# Tuning a minibinder against a Maritimibacter replication protein domain

The target is a Maritimibacter protein annotated as containing the C-terminal domain of plasmid replication protein C. The sequence used may be just one domain of it.

Target sequence: MRGTNLPSNLVLSTCPEILTYAQGDIRSWHDLARLADIVRPMMGITTDVWETAMDTMGAIEASIVIAAVLERFSEIKNPGAYLRTLTIRSKERHFSSSPMVMALGRRTAA

Starting minibinder, 75 residues: MKEFEKLEKEIKKIKNEKEFKKLAKKLLKFMKKAKTKEEKIQVLKLFKLLKKSYAKNFKNRDEFLDFLLEVFSNQ

This is the structural model for those sequences.
């Protein structure tokens, strides 16, 4: 598992906020990655932090993280610093986006 | 903030692509300077309003992503 073992429909159902920025339907991980690339500057995440995250955890995993962070945007003080921390944990094999998405799903299913 | 209310009014009045580019760049600068969660949330809401205004003024919504990519790549 490269750290993205989630079905795409689960990510999209749990993380609807990023979809409000889409121009059309999101039908693939590639579509999600394109959307995340546009949205992350709006969240104040610098290109350097974003590119390092993608190089470390992969574009799909990083894009899932963007979607999840956006759902919690009001709770996260510094999204760029948060992503940098997750990138470091990913290098050390201490991070997967799956628990992050599952926690968001439990908030809506309760 | 009176400044965010002013920006909201400006976004609703935009009629051309040059004005959208200027506003997108301005909002990005505000996000970089934002210090509080409230300020950051307000800037993000303004980006949503900008997207909505763009869709009203330009029937081809596929161009909005290309527009934003151009603006953000120069920042």
């Amino acid at each position: 598992m490269r750290g993205t073992n989630l079905p795409s429909n689960l990510v999209l159902s749990t993380c609807p906020e990023i979809l409000t920025y889409a121009q059309g339907d999101i039908r693939s991980w590639h579509d999600l990655a394109r959307l995340a690339d546009i949205v992350r500057p709006m969240m104040g995440i610098t290109t350097d932090v974003w590119e390092t995250a993608m190089d470390t955890m992969g574009a799909i995993e990083a894009s899932i993280v963007i979607a999840a962070v956006l759902e919690r945007f009001s709770e996260i003080k510094n999204p760029g610093a948060y992503l940098r921390t997750l990138t470091i944990r990913s290098k050390e094999r201490h991070f997967s986006s799956s628990p992050m998405v599952m926690a968001l799903g439990r908030r809506t299913a309760a | 903030m009176k400044e965010f209310e002013k920006l909201e009014k400006e976004i609703k009045k935009i009629k051309n692509e040059k004005e959208f580019k200027k506003l997108a760049k301005k909002l990005l600068k505000f996000m970089k300077k934002a210090k509080t969660k409230e300020e950051k949330i307000q800037v993000l809401k303004l980006f949503k309003l900008l997207k909505k205004s763009y869709a009203k003024n330009f029937k081809n919504r596929d161009e909005f992503l290309d527009f934003l990519l151009e603006v953000f790549s120069n920042q």

The target's site is mostly helical, spanning E17 to Y21, D31 to M42 and L70 to S74, with neighboring loops such as A22 to I26. All structures and binding effects here are computed, and none is measured.

The starting binder cannot be placed reliably on the target. Each round makes substitutions in the working design, the best binder so far, and is judged against it.

## 1. What does K40E/D62Y do?

The pair is expected to hurt binding. It reverses a charge in the binder's helix 3 and trades an acid for an aromatic ring in helix 4. Neither version has a dependable pose, so contacts cannot explain the loss or assign it to one substitution.

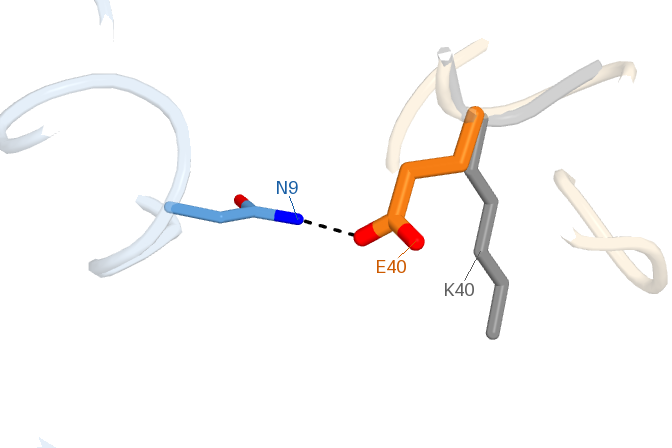
K40E near target N9, with the old binder laid onto the new pose; in close-ups the old side chain is gray, the new one orange and target residues blue. In every panel, a dashed line is a polar contact in that particular model; the discussion ignores those that don't recur across predictions.

## 2. How does K48N fare?

K48N is predicted to bind worse. A long, positive side chain in helix 3 becomes short and neutral, but the binder's placement remains too uncertain to say why that matters. The starting sequence stays.

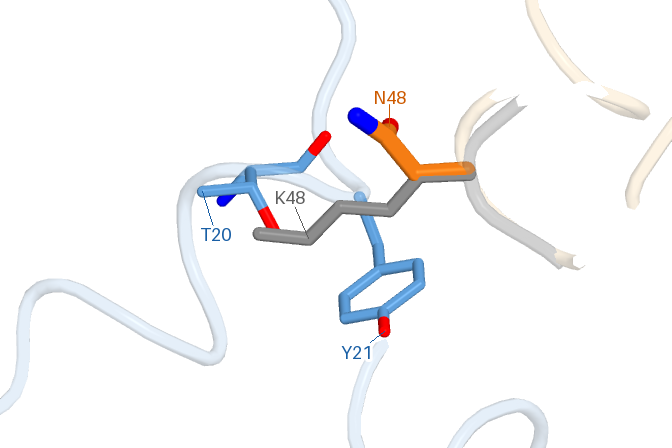
K48N with target T20 and Y21, the old binder laid onto the new pose.

## 3. What comes of I41V?

I41V brings a predicted gain and is carried forward. The binder now takes a credible pose, with V41 in helix 3 resting against target S74. Valine keeps isoleucine's branched, nonpolar character with one carbon fewer, which may let the helix sit closer, though there is no reliable earlier pose for comparison.

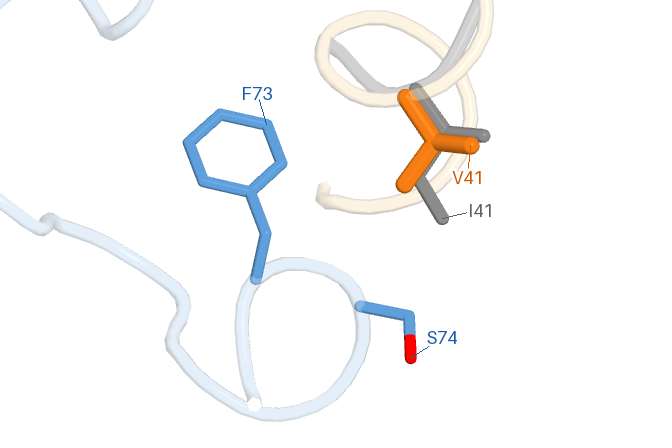
I41V beside target F73 and S74.

## 4. What is the effect of K37Q?

K37Q is predicted to improve binding and joins the working design. The lysine, in helix 3, lies along target S74, E75, I76 and K77. Glutamine instead hydrogen-bonds to the backbone of target F73 and I76 while still touching K77.

A neutral amide can both donate and accept hydrogen bonds, and it avoids placing a positive charge beside the target's lysine. That apparently outweighs a lost hydrogen bond between binder K48 and target T20.

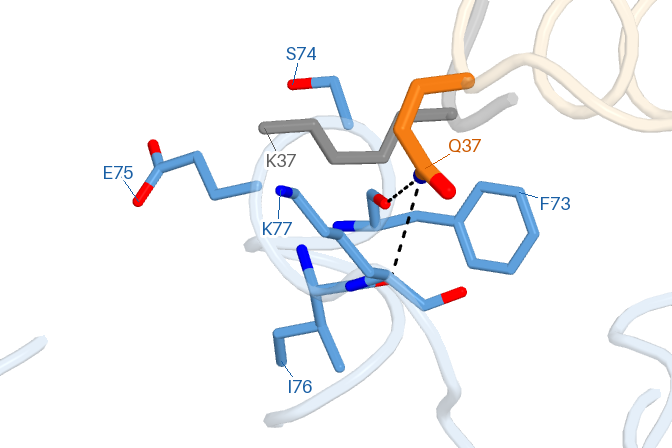
K37Q with target F73, S74, E75, I76 and K77.

## 5. What happens with L65K?

L65K is predicted to impair binding. The leucine in helix 4 sits against target I38, and lysine keeps that contact while adding a salt bridge to target D37. Other contacts appear too, but binder L28 and M31 lose target P41 and M42, respectively, and binder K51 loses its bond to the backbone of target A22. The salt bridge may not repay this rearrangement or the cost of a charge beside nonpolar I38.

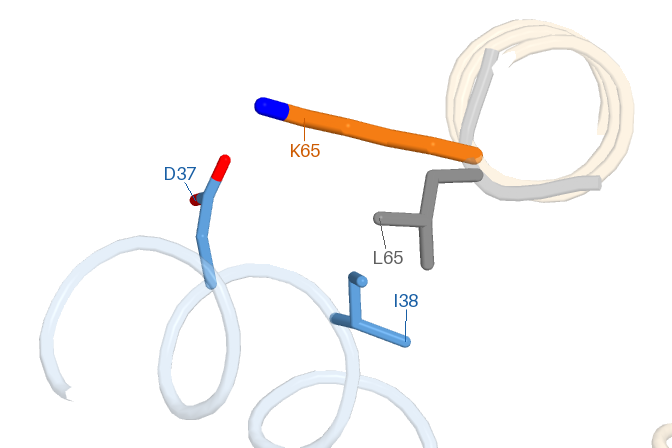
L65K with target D37 and I38, the old binder laid onto the new pose.

## 6. How does L28F affect the design?

The result is a predicted loss, so leucine stays. Both leucine and phenylalanine reach from helix 2 to target P41. Aromatic rings often sit well against proline, and the unchanged contact does not explain this outcome.

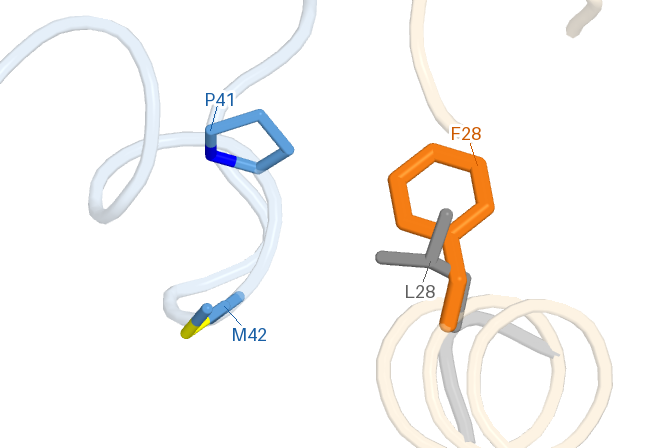
L28F near target P41 and M42.

## 7. What does M31Q change?

Predicted binding is about the same, and M31Q is not kept. Methionine in helix 2 lies against target M42, M43 and F73, whereas glutamine hydrogen-bonds to the backbone of P41 and M42 and touches G44. Elsewhere, binder L44 gains target Y21 and binder D66 loses its salt bridge to target R34, among other shifts. The exchanges seem to balance.

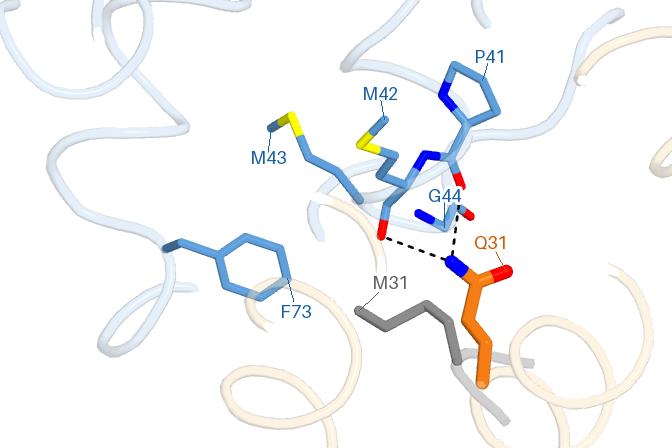
M31Q with target P41 through G44, and F73.

## 8. Where does M31L/K40R lead?

It leads to a large predicted loss. Beforehand, binder M31 touches target M42, M43 and F73, while binder K40 leans on F73 and hydrogen-bonds to the backbone of target K77. Afterward, no reliable pose remains. Leucine's branching or arginine's broader tip could disturb the fit around F73, but this round cannot separate them.

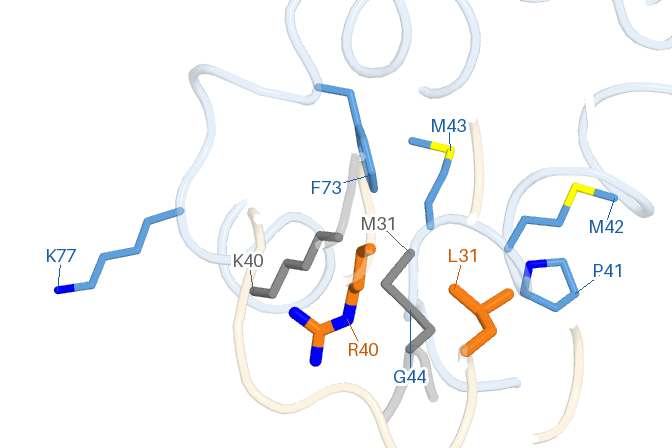
M31L/K40R with target P41 through G44, F73 and K77.

## 9. How does R61K compare?

R61K leaves predicted binding essentially level, and arginine stays. At this spot in helix 4, arginine only grazes target Q23, and the lysine version makes a backbone hydrogen bond to it. The charge is preserved and the contact is small, which may be why little changes.

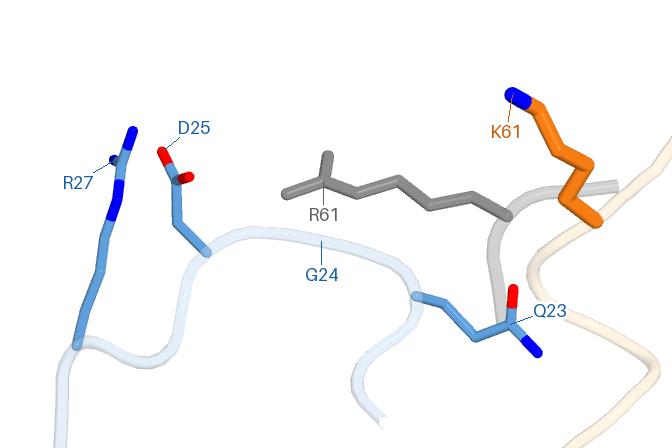
R61K near target Q23, G24, D25 and R27.

## 10. What about R61K/L68I?

The pair is expected neither to help nor to hurt, and is set aside. Binder K61 has no lasting target contact this time. Also in helix 4, I68 meets target I38 just as leucine does, suggesting that either nonpolar shape suits this position.

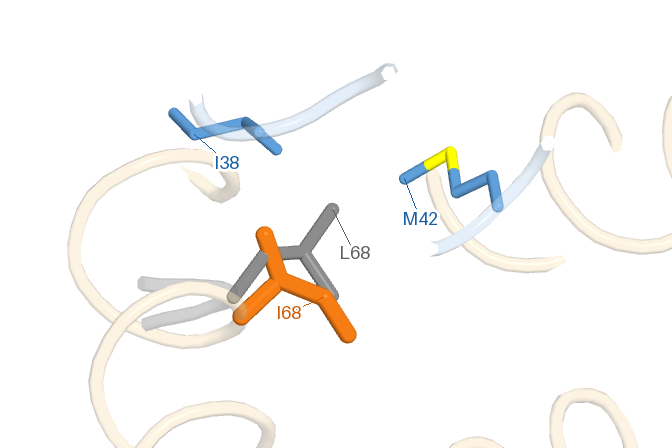
L68I near target I38 and M42.

## 11. What follows from N60D?

No real change in binding is predicted, and asparagine stays. This binder loop position makes no steady contact with the target in either form, so the added charge has no evident partner. Neighboring binder R61 settles against target Q23, without apparent benefit.

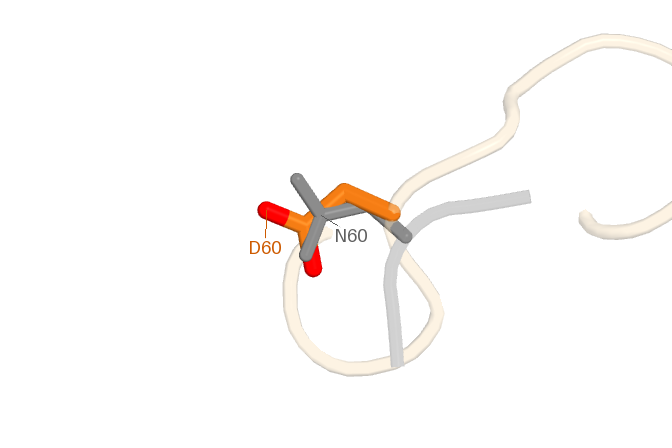
N60D, with no target residue close enough to draw.

## 12. What does M31Q/L65A do?

Predicted binding holds about steady, and neither substitution is kept. Binder Q31 again trades nonpolar contacts for bonds to the backbone of target P41 and M42, and binder A65 still touches target I38. The pose shifts, with binder L44 gaining target Y21 as binder K51 loses it. Alongside round 5, this hints that position 65 tolerates shrinking better than a long, charged side chain.

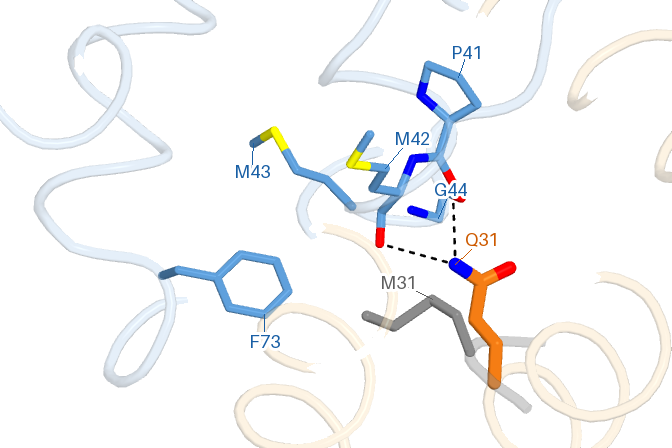
M31Q with target P41 through G44, and F73.

## 13. How does Y54N turn out?

Y54N is predicted to bind far worse. The tyrosine in helix 3 has no steady target contact, yet with asparagine the binder can no longer be placed reliably. Interface contacts do not explain this. The ring may support the binder's own fold, and asparagine is also a poor helix former.

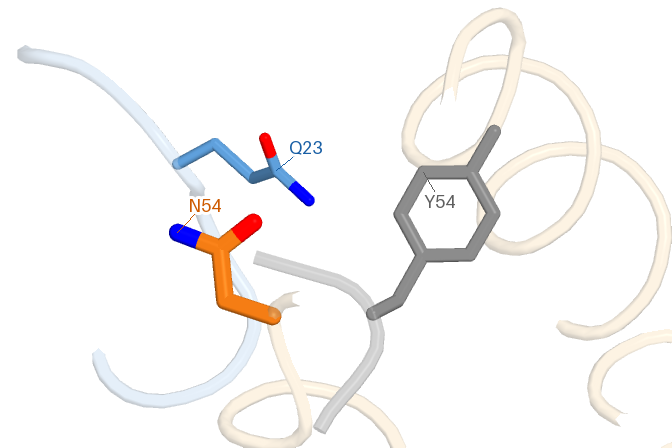
Y54N near target Q23, the variant laid onto the earlier design's pose.

## 14. What comes of L28F/K51V?

Together they give a large predicted gain, and both enter the working design. Binder F28 keeps the contact with target P41. In helix 3, V51 gives up lysine's hydrogen bonds to the backbone of target T20 and A22 but stays against Y21. Binder K48 now touches and hydrogen-bonds to T20, and binder V41 reaches target F73, while binder M31 largely withdraws.

A compact nonpolar side chain beside Y21 may let helix 3 seat better. Since L28F alone is a predicted loss in round 6, the benefit probably comes from K51V or from the combination, but K51V is never tested alone.

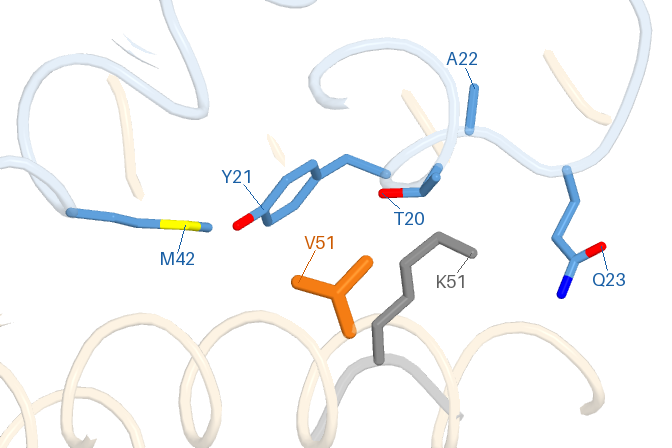
K51V with target T20 through Q23, and M42.

## 15. What does R61K do in this setting?

It again makes little predicted difference and is not adopted. Binder R61 now lies along target Q23, G24 and I26, bonds to the backbone of D25 and forms a salt bridge with D31, though it sits near the like-charged target R34. Lysine keeps most of this, losing the G24 contact and the close approach to R34. Either positive residue seems to serve.

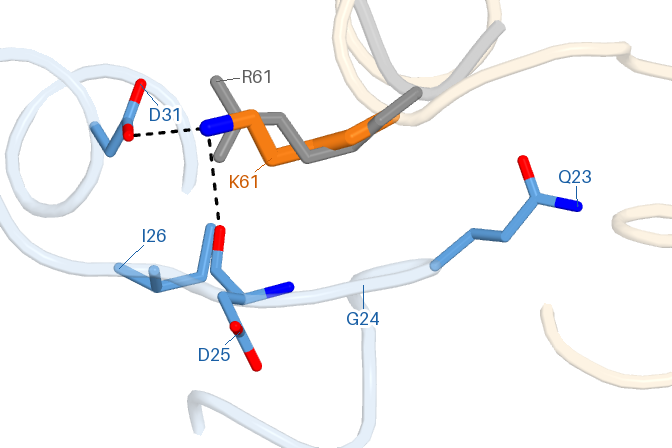
R61K with target Q23 through I26, and D31.

## 16. What is the effect of V51E?

V51E is expected to hurt binding severely. Valine rests on target Y21, while the glutamate variant has no trustworthy pose. Both valine and the earlier lysine, with its long hydrocarbon stem, can offer that ring a nonpolar surface. Glutamate brings a shorter stem and a negative charge, probably a poor match for the ring and nearby backbone carbonyls.

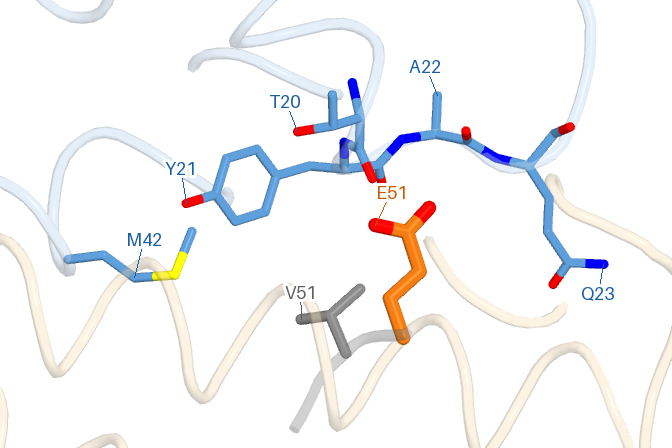
V51E with target T20 through Q23, and M42.

## 17. How does M31Q fare on this background?

The prediction is close to unchanged, so methionine stays. Binder M31 now only brushes target M42, G44 and F73. Glutamine again bonds to the backbone of P41 and M42, while binder K40 loses contact with F73. The new bonds may merely replace those the amide would make with water.

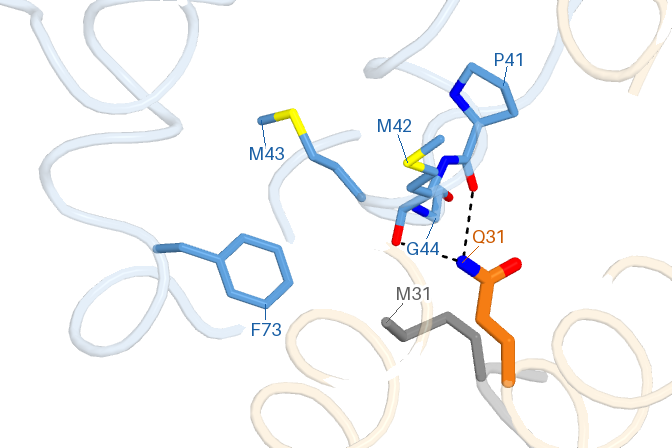
M31Q with target P41 through G44, and F73.

## 18. What happens with L44V?

L44V is predicted to bind about as well, and is not kept. Leucine in helix 3 spans target M42 and F73, while the shorter valine reaches only F73. Binder K48 also loses its bond to target T20, and binder R61 its contact with target I26. These contacts appear dispensable here.

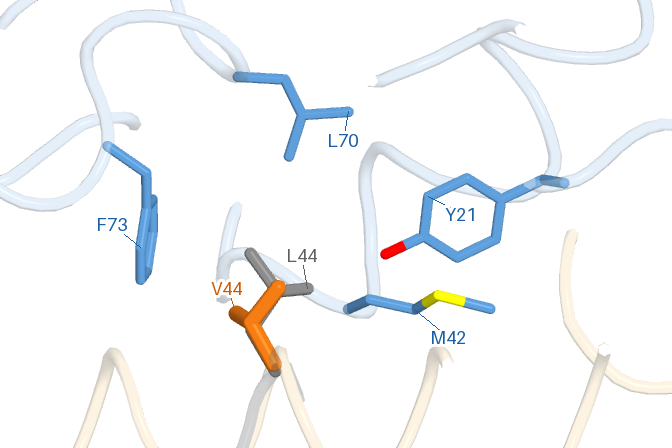
L44V among target Y21, M42, L70 and F73.

## 19. What does M31Q/S73G change?

The pair is neutral for predicted binding and is not carried forward. Binder Q31 makes its usual bonds to the backbone of target P41 and M42, and binder R61 slips off target I26. In helix 4, binder residue 73 hydrogen-bonds to target R40 through its backbone, which glycine can do as well as serine.

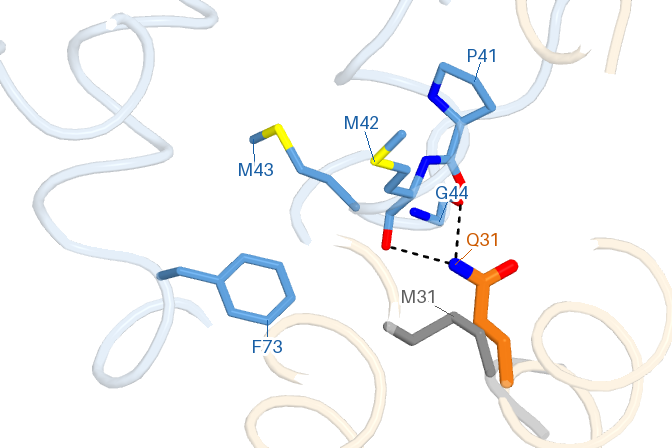
M31Q with target P41 through G44, and F73.

## Which design comes out best?

The best is the design from round 14, carrying L28F/K37Q/I41V/K51V. It is predicted to bind far better than the start, and its interface is modelled with confidence.

Final sequence: MKEFEKLEKEIKKIKNEKEFKKLAKKLFKFMKKAKTQEEKVQVLKLFKLLVKSYAKNFKNRDEFLDFLLEVFSNQ

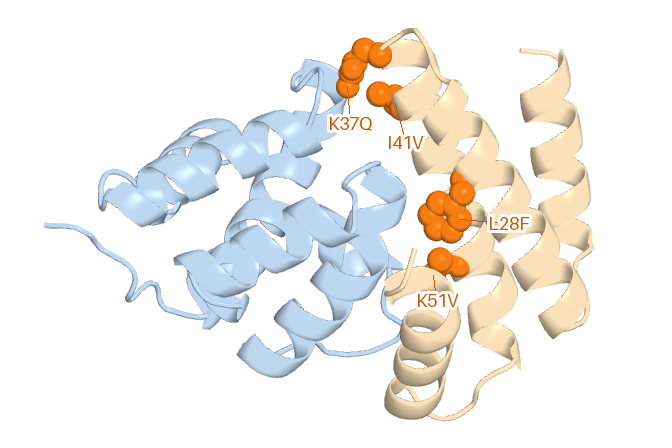
The final complex, with the target pale blue, the binder pale orange and side chains that differ from the start as orange spheres.

## What does this target want from a binder?

The predictions favor nonpolar side chains along binder helix 3: compact V41 against target F73 and S74, V51 against Y21, and L44 and F47 against M42. Polar contacts flank them. A neutral amide at binder position 37 bonds to the backbone of target F73 and I76, binder K40 bonds to that of K77, and binder K48 reaches target E17 and T20.

On helix 4, the modelled interface uses nonpolar L68, L69 and F72 around target I38, a positive residue at 61 for target D31, and acidic D62 and D66 for target R34. In helix 2, F28 covers target P41, but is favored only together with V51. Position 31 accepts methionine or glutamine about equally.

The predictions argue against glutamate at binder position 51, lysine at 65, asparagine at 48 or 54, and the pairs M31L/K40R and K40E/D62Y. Added salt bridges and hydrogen bonds do not by themselves ensure a predicted gain, and a residue such as binder Y54 can matter without steadily touching the target.